Reshaping a minibinder against fruit fly DJ-1β

A conserved cysteine, known in the DJ-1 family for its sensitivity to oxidation, marks the site of interest on our target, Drosophila melanogaster protein DJ-1β. The binder is a 68-residue miniprotein with three helices. All structures here are modeled, so read every effect on binding as a prediction rather than a measurement.

Target sequence: MSKSALVILAPGAEEMEFIIAADVLRRAGIKVTVAGLNGGEAVKCSRDVQILPDTSLAQVASDKFDVVVLPGGLGGSNAMGESSLVGDLLRSQESGGGLIAAICAAPTVLAKHGVASGKSLTSYPSMKPQLVNNYSYVDDKTVVKDGNLITSRGPGTAYEFALKIAEELAGKEKVQEVAKGLLVAYN

Starting binder: QNPYAGLSLQELIALIRRLDRNVEDPDAQRLGSAAFIVASVRYRELEREIADGRASQEELDELQRAGP

The two are predicted to dock like this:
Amino acid sequence: MSKSALVILAPGAEEMEFIIAADVLRRAGIKVTVAGLNGGEAVKCSRDVQILPDTSLAQVASDKFDVVVLPGGLGGSNAMGESSLVGDLLRSQESGGGLIAAICAAPTVLAKHGVASGKSLTSYPSMKPQLVNNYSYVDDKTVVKDGNLITSRGPGTAYEFALKIAEELAGKEKVQEVAKGLLVAYN
Amino acid sequence: QNPYAGLSLQELIALIRRLDRNVEDPDAQRLGSAAFIVASVRYRELEREIADGRASQEELDELQRAGP
Repeated sequence: MSKSALVILAPGAEEMEFIIAADVLRRAGIKVTVAGLNGGEAVKCSRDVQILPDTSLAQVASDKFDVVVLPGGLGGSNAMGESSLVGDLLRSQESGGGLIAAICAAPTVLAKHGVASGKSLTSYPSMKPQLVNNYSYVDDKTVVKDGNLITSRGPGTAYEFALKIAEELAGKEKVQEVAKGLLVAYN
Repeated sequence: QNPYAGLSLQELIALIRRLDRNVEDPDAQRLGSAAFIVASVRYRELEREIADGRASQEELDELQRAGP
């Protein structure tokens, strides 16, 4: 059975982090649903790339996913932090023992909704002061996994972030094949 | 109180860009966090102002582009 991923696409999302996550996970054979935070219409990302999601978040919010992925971006993280639907979904994912993955500014969404408190994580570096009181912050790793939480730092770490998620869902051998096809080093 | 709460939109954007050039510096992280908190507030204010016809989508887009 292939694994499933929900990737939340919010207005102002970081395009590289979103696209790399969706692309890499699909290469790994993971069934990816791209859900628009505010509906099924095209989303304008942080640098004006417009992306049509597969569906609205509301339509899939009660479905089960092996991972929920939060791309960053100032606007995207703000919108997800203000969304009670995102908060409910993340708390449900956590209580069910599923993976949560957040990159760049998106770890602040976890803090806003009280999710994964106390875990080790990383983020975009200037988000650290917003996180240190509720989490064990890691400065010196590009990707941090603590139990069911995977976090990373920014667009330049998005390949390693996505490959780590794919490894947890599809295994090391699959990920090594995907990384070779991407021409990206991954150990 | 946040020392950047009184900045204009353009001053806030310029500050964020400057601090991001030194993003691994702990002082820049502390100041950058304060700037991003103000940016989140300004983002929501801009959304309301755009709905009321008092600001443009271009202003919101420019703020988004300054973020990570």

The cysteine is target C104, and the binder's terminal P68 rests against it. Binder helix 2 runs past target L74, N78 and the stretch from P125 to Q130, while helix 3 meets target K44, R47 and D48. Each mutant is built on the running best, initially the starting binder. Residues belong to the binder unless marked as the target's.

We begin with I to Q at position 37, in helix 2, where isoleucine leans on target Q130. Against the running best, predicted binding is stronger, and Q37 is kept. The glutamine only grazes target Q130, so contacts do not explain the gain; a polar side chain may simply suit this edge of the interface.

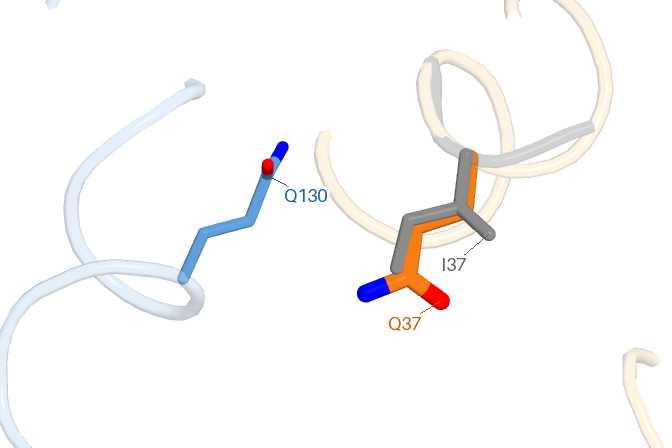
I to Q at position 37 near target Q130, with the old side chain in gray, the new one in orange and the target residue in blue. Only one of the repeated predictions is pictured each time, with dashes for its possible hydrogen bonds; the text goes by what most predictions agree on, which may be fewer bonds.

The next mutant pairs Y to I at position 43, which touches target G75, with R to Q at position 65, which forms a salt bridge with target D48. What the pair does is boost predicted binding slightly, and both carry forward. I43 and F36 now meet target L74, while A39 and L63 leave it, and Q65 hydrogen-bonds to target D48. Better nonpolar packing around the leucine is plausible, but neither substitution is tested alone.

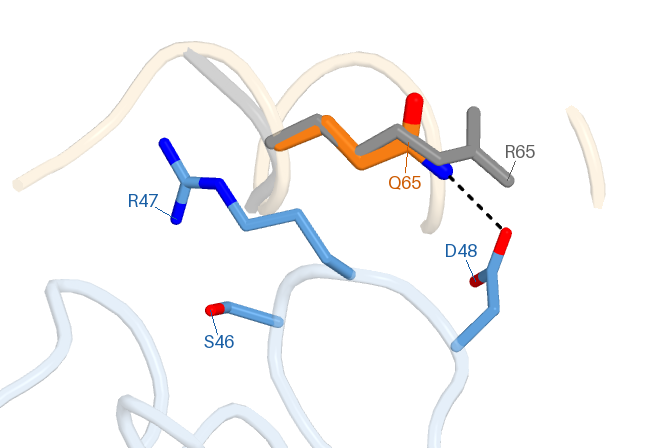
R to Q at position 65, with target S46, R47 and D48.

Now take D to Y at position 20, in helix 1, where aspartate hydrogen-bonds to target Y124. The model says this greatly weakens the interface, so D20 stays. The new ring touches target Y124 without the hydrogen bond and is probably too bulky for the spot.

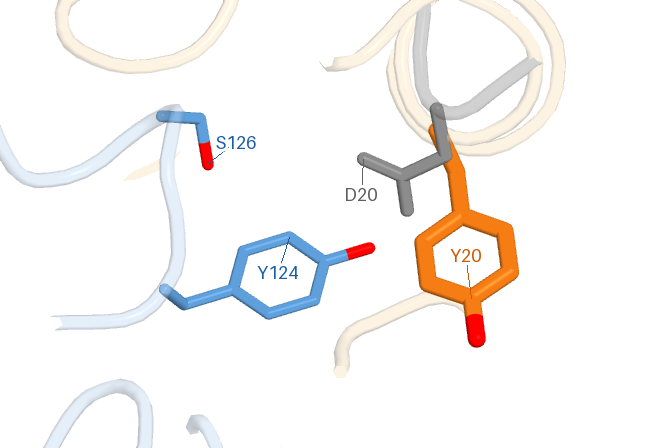
D to Y at position 20, with target Y124 and S126.

P to D at position 68 replaces the proline lying against target C104 and Y124. This variant is predicted to bind far worse and is dropped. The aspartate cannot be placed reliably, but a likely cost is putting extra charge where a nonpolar ring fits.

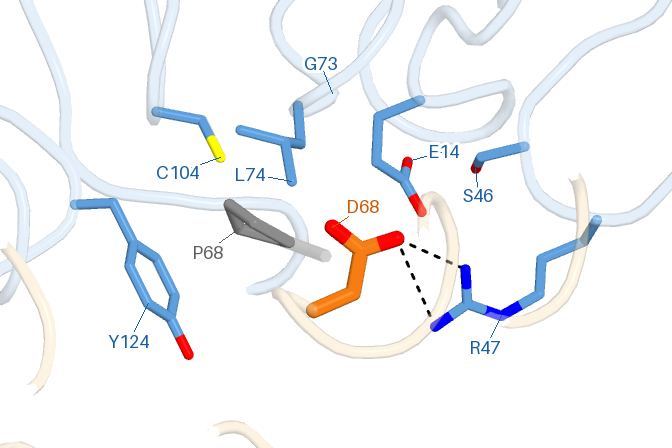
P to D at position 68, with target E14, S46, R47, G73, L74, C104 and Y124.

Three substitutions come together: R to E at position 30, S to N at position 40 and Q to R at position 65. Beforehand, R30 skims target P129, S40 skims target L74 and N78, and Q65 hydrogen-bonds to target D48. The prediction is a probable improvement, and all three are kept. E30 settles against target P129, N40 gains packing and a backbone hydrogen bond with target N78, and R65 restores the salt bridge. Any of these could contribute.

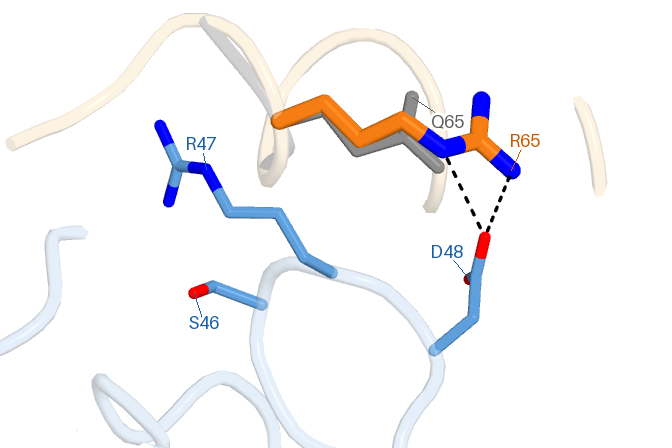
Q to R at position 65, with target S46, R47 and D48.

Consider V to P at position 23, E to R at position 30 and A to L at position 34. The loop residue V23 touches target Y124 and P125, E30 touches target P129, and A34 has no lasting partner. Compared with the running best, computed binding is much weaker, and the set is discarded. P23 loses target P125, while neither R30 nor L34 holds a contact. Lost packing or a stiffened loop may be responsible.

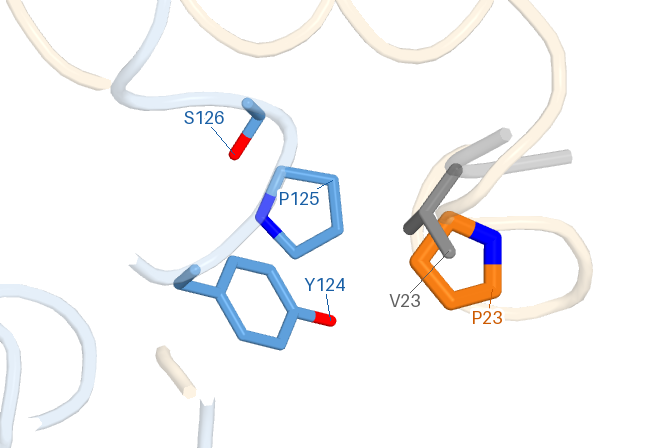
V to P at position 23, with target Y124, P125 and S126.

Q to T at position 64 shortens a helix 3 side chain that hydrogen-bonds to the backbone of target G75. This basically leaves predicted binding as it was, so Q64 remains. Threonine rests against the same glycine, suggesting that packing can stand in for the bond.

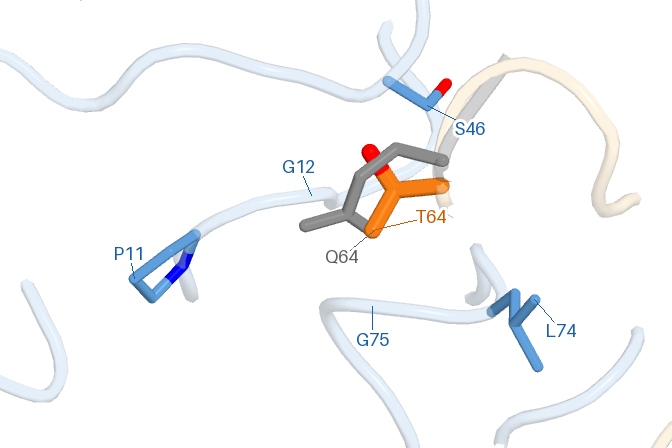
Q to T at position 64, with target P11, G12, S46, L74 and G75.

D to E at position 20 lengthens the acid bonded to target Y124. The model says the interface is about as strong as before, and D20 is retained. Glutamate keeps that bond and adds one to target S126, a gain perhaps offset by the cost of ordering a longer side chain.

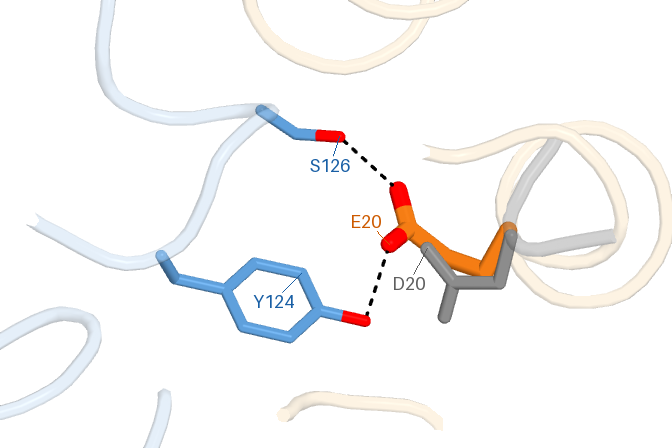
D to E at position 20, with target Y124 and S126.

Another mutant combines D to N at position 20, beside target Y124, with I to Y at position 43, on target L74. It is expected to bind worse and is set aside. N20 preserves the hydrogen bond, but Y43 shifts to target G75 and N78, and F36 loses target L74. Either the altered packing or the missing charge could matter.

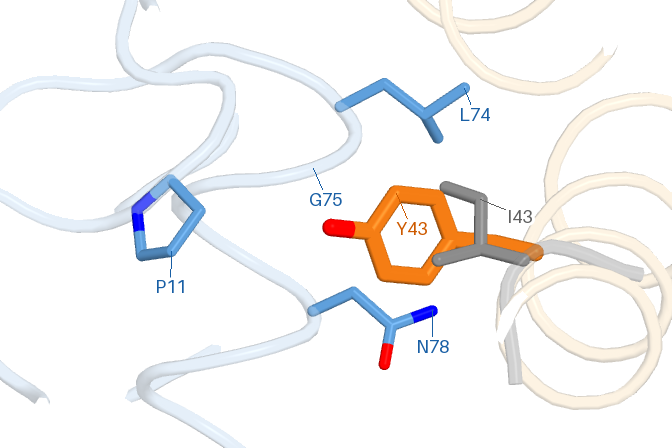
I to Y at position 43, with target P11, L74, G75 and N78.

D to N at position 20 also appears with D to H at position 61. D20 bonds to target Y124, while D61 forms a salt bridge with target K44 close to the like-charged target D48. The forecast is a probable impairment, so both aspartates stay. N20 and H61 hydrogen-bond to target Y124 and K44 respectively, but the salt bridge is gone, suggesting that charge helps at one or both positions.

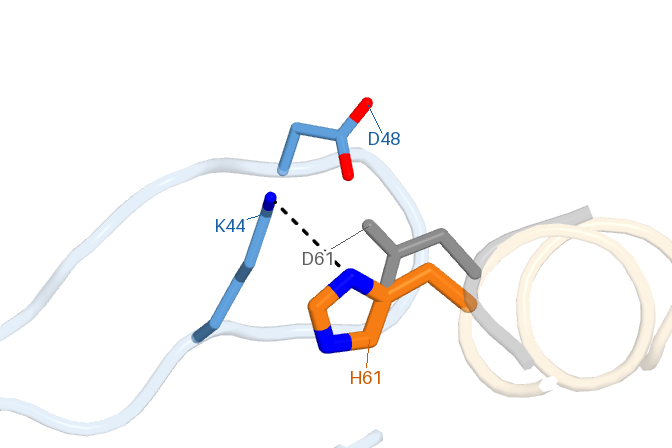
D to H at position 61, with target K44 and D48.

Q to S at position 37 trims the residue that grazes target Q130. Against the running best, modeled binding is equivalent, and Q37 remains. Serine makes no persistent contact, which fits the idea that this position need not grip the target.

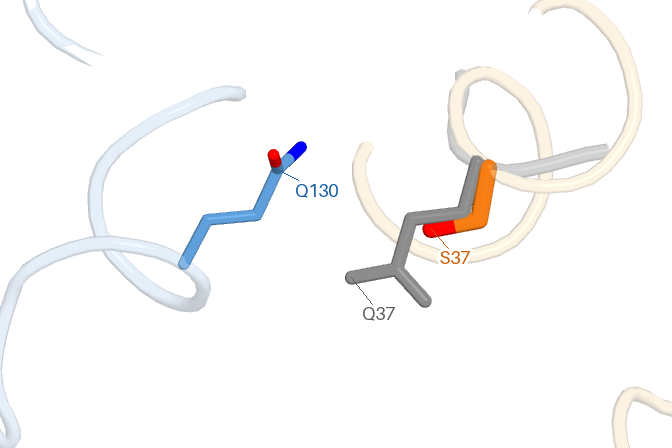
Q to S at position 37, with target Q130.

Next come G to N at position 32 and G to W at position 67. G32 brushes target S126, and the backbone of G67 hydrogen-bonds to target R47. What these do is sharply reduce predicted binding, so the glycines stay. N32 bonds to target S126 and W67 touches target L74, Y124 and M127, yet D20, Q29 and S33 all lose interactions. The added bulk may push the binder out of its seat.

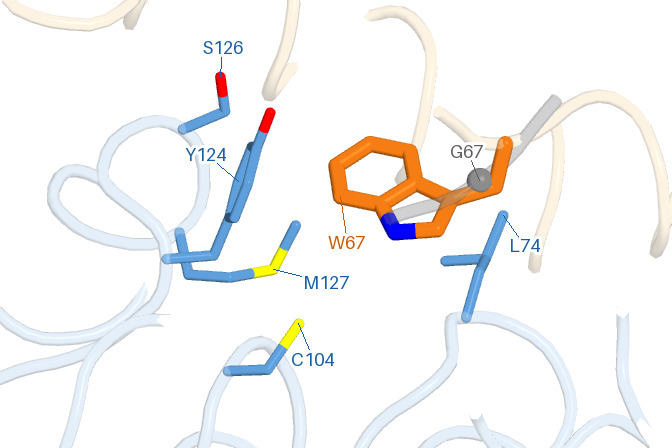
G to W at position 67, with target L74, C104, Y124, S126 and M127.

Now combine D to Q at position 20, Q to F at position 64 and P to I at position 68. D20 and Q64 bond to target Y124 and G75 respectively, and P68 lies on target C104 and Y124. The model says interface strength is about unchanged, and the running best stands. Q20 hardly reaches target Y124, but F64 covers target G12 and G75, and I68 adds target A105 to the proline's partners. New packing may balance lost hydrogen bonds.

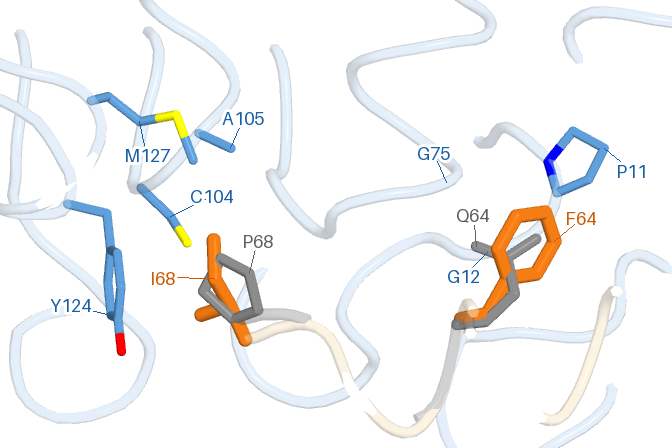
P to I at position 68 and Q to F at position 64, with target P11, G12, G75, C104, A105, Y124 and M127.

A to Y at position 39 and P to L at position 68 enlarge a residue skimming target L74 and the one on target C104 and Y124. For this variant, predicted binding is far worse, and neither is kept. Neither side chain has a dependable modeled position, so crowding is only a guess.

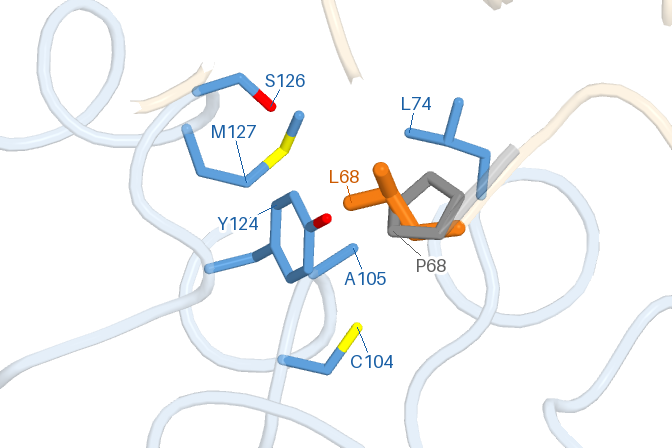
P to L at position 68, with target L74, C104, A105, Y124, S126 and M127.

D to Q at position 20 returns alongside F to S at position 36. D20 bonds to target Y124, and the F36 ring spans target L74, S126 and M127. The prediction is a probable impairment, and the pair is left behind. Q20 touches target Y124 without the bond, and S36 trades the ring's packing for a hydrogen bond to target Q130. Uncovering that largely nonpolar patch is a likely cost, though Q20 may share the blame.

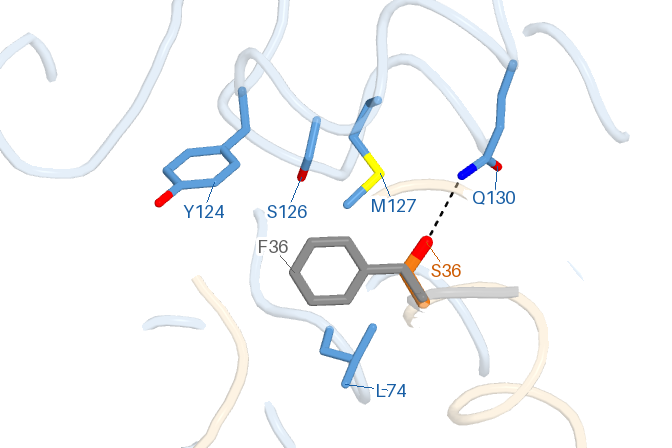
F to S at position 36, with target L74, Y124, S126, M127 and Q130.

Take N to S at position 40, I to Y at position 43 and P to I at position 68, whose present partners include target N78, L74 and C104 respectively. Against the running best, predicted binding is much weaker, and the mutant is dropped. S40 loses the bond to target N78, Y43 leaves target L74, and I68 still covers the cysteine. Since I68 is tolerated in another combination, suspicion falls more on the helix 2 substitutions.

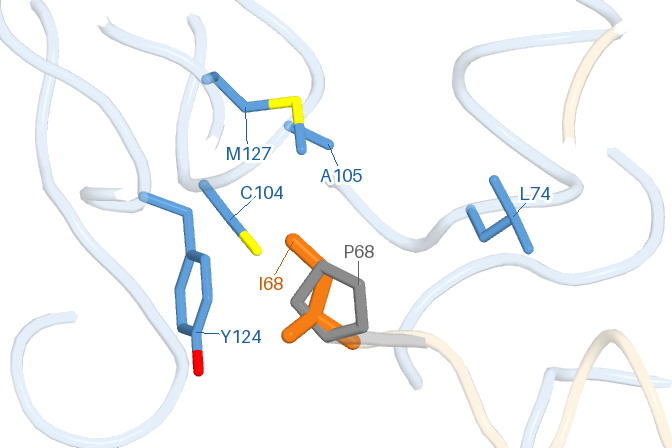
P to I at position 68, with target L74, C104, A105, Y124 and M127.

Q to L at position 29, E to I at position 30 and Q to L at position 37 make helix 2 more hydrophobic. Q29 rests on target P125 and S126, E30 meets target P129, and Q37 grazes target Q130. What the three do is greatly reduce predicted binding, so none is kept. L29 holds the same partners and L37 leans on target Q130, but I30 hardly reaches target P129, and S33 loses its bond to target Q130. This edge probably prefers polar side chains.

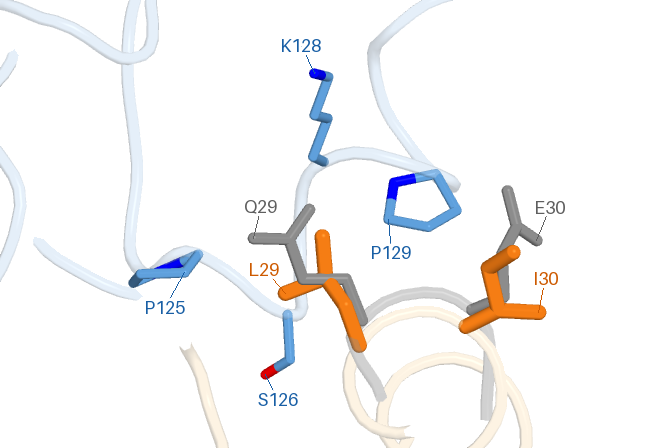
Q to L at position 29 and E to I at position 30, with target P125, S126, K128 and P129.

The overall best carries R to E at position 30, I to Q at position 37, S to N at position 40 and Y to I at position 43, with the original arginine back at position 65. It is predicted to bind far better than the starting binder, and its interface is modeled with confidence.

Final binder: QNPYAGLSLQELIALIRRLDRNVEDPDAQELGSAAFQVANVRIRELEREIADGRASQEELDELQRAGP

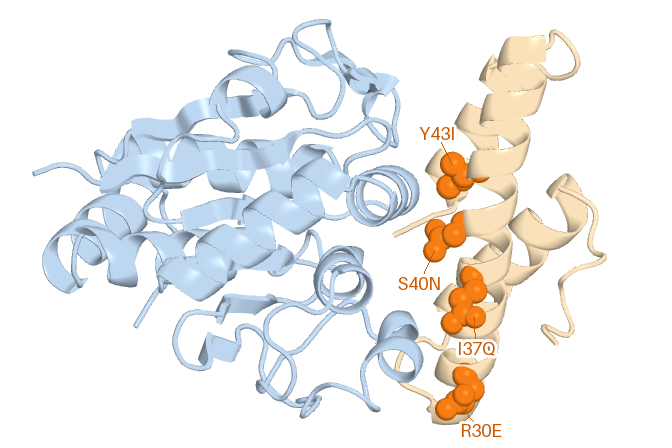
The final complex, with the target in pale blue, the binder in pale orange and the side chains that differ from the start as orange spheres.

For this target, the predictions favor a nonpolar center: F36 across target L74 and M127, I43 on target L74, V23 on target Y124 and P125, and proline, or perhaps isoleucine, at position 68 against target C104. Around it they favor polar partners: an acid at position 20 for target Y124, N40 for target N78, and salt bridges from R44, D61 and R65 to target E82, K44 and D48 respectively. Position 37 accepts glutamine or serine, and position 64 tolerates some variety.

The predictions argue against tyrosine at position 20 and aspartate at position 68. With less certainty, because the substitutions come in groups, they also discourage shrinking F36, enlarging G32, A39 or G67, and placing hydrophobic side chains along the edge formed by positions 29, 30 and 37.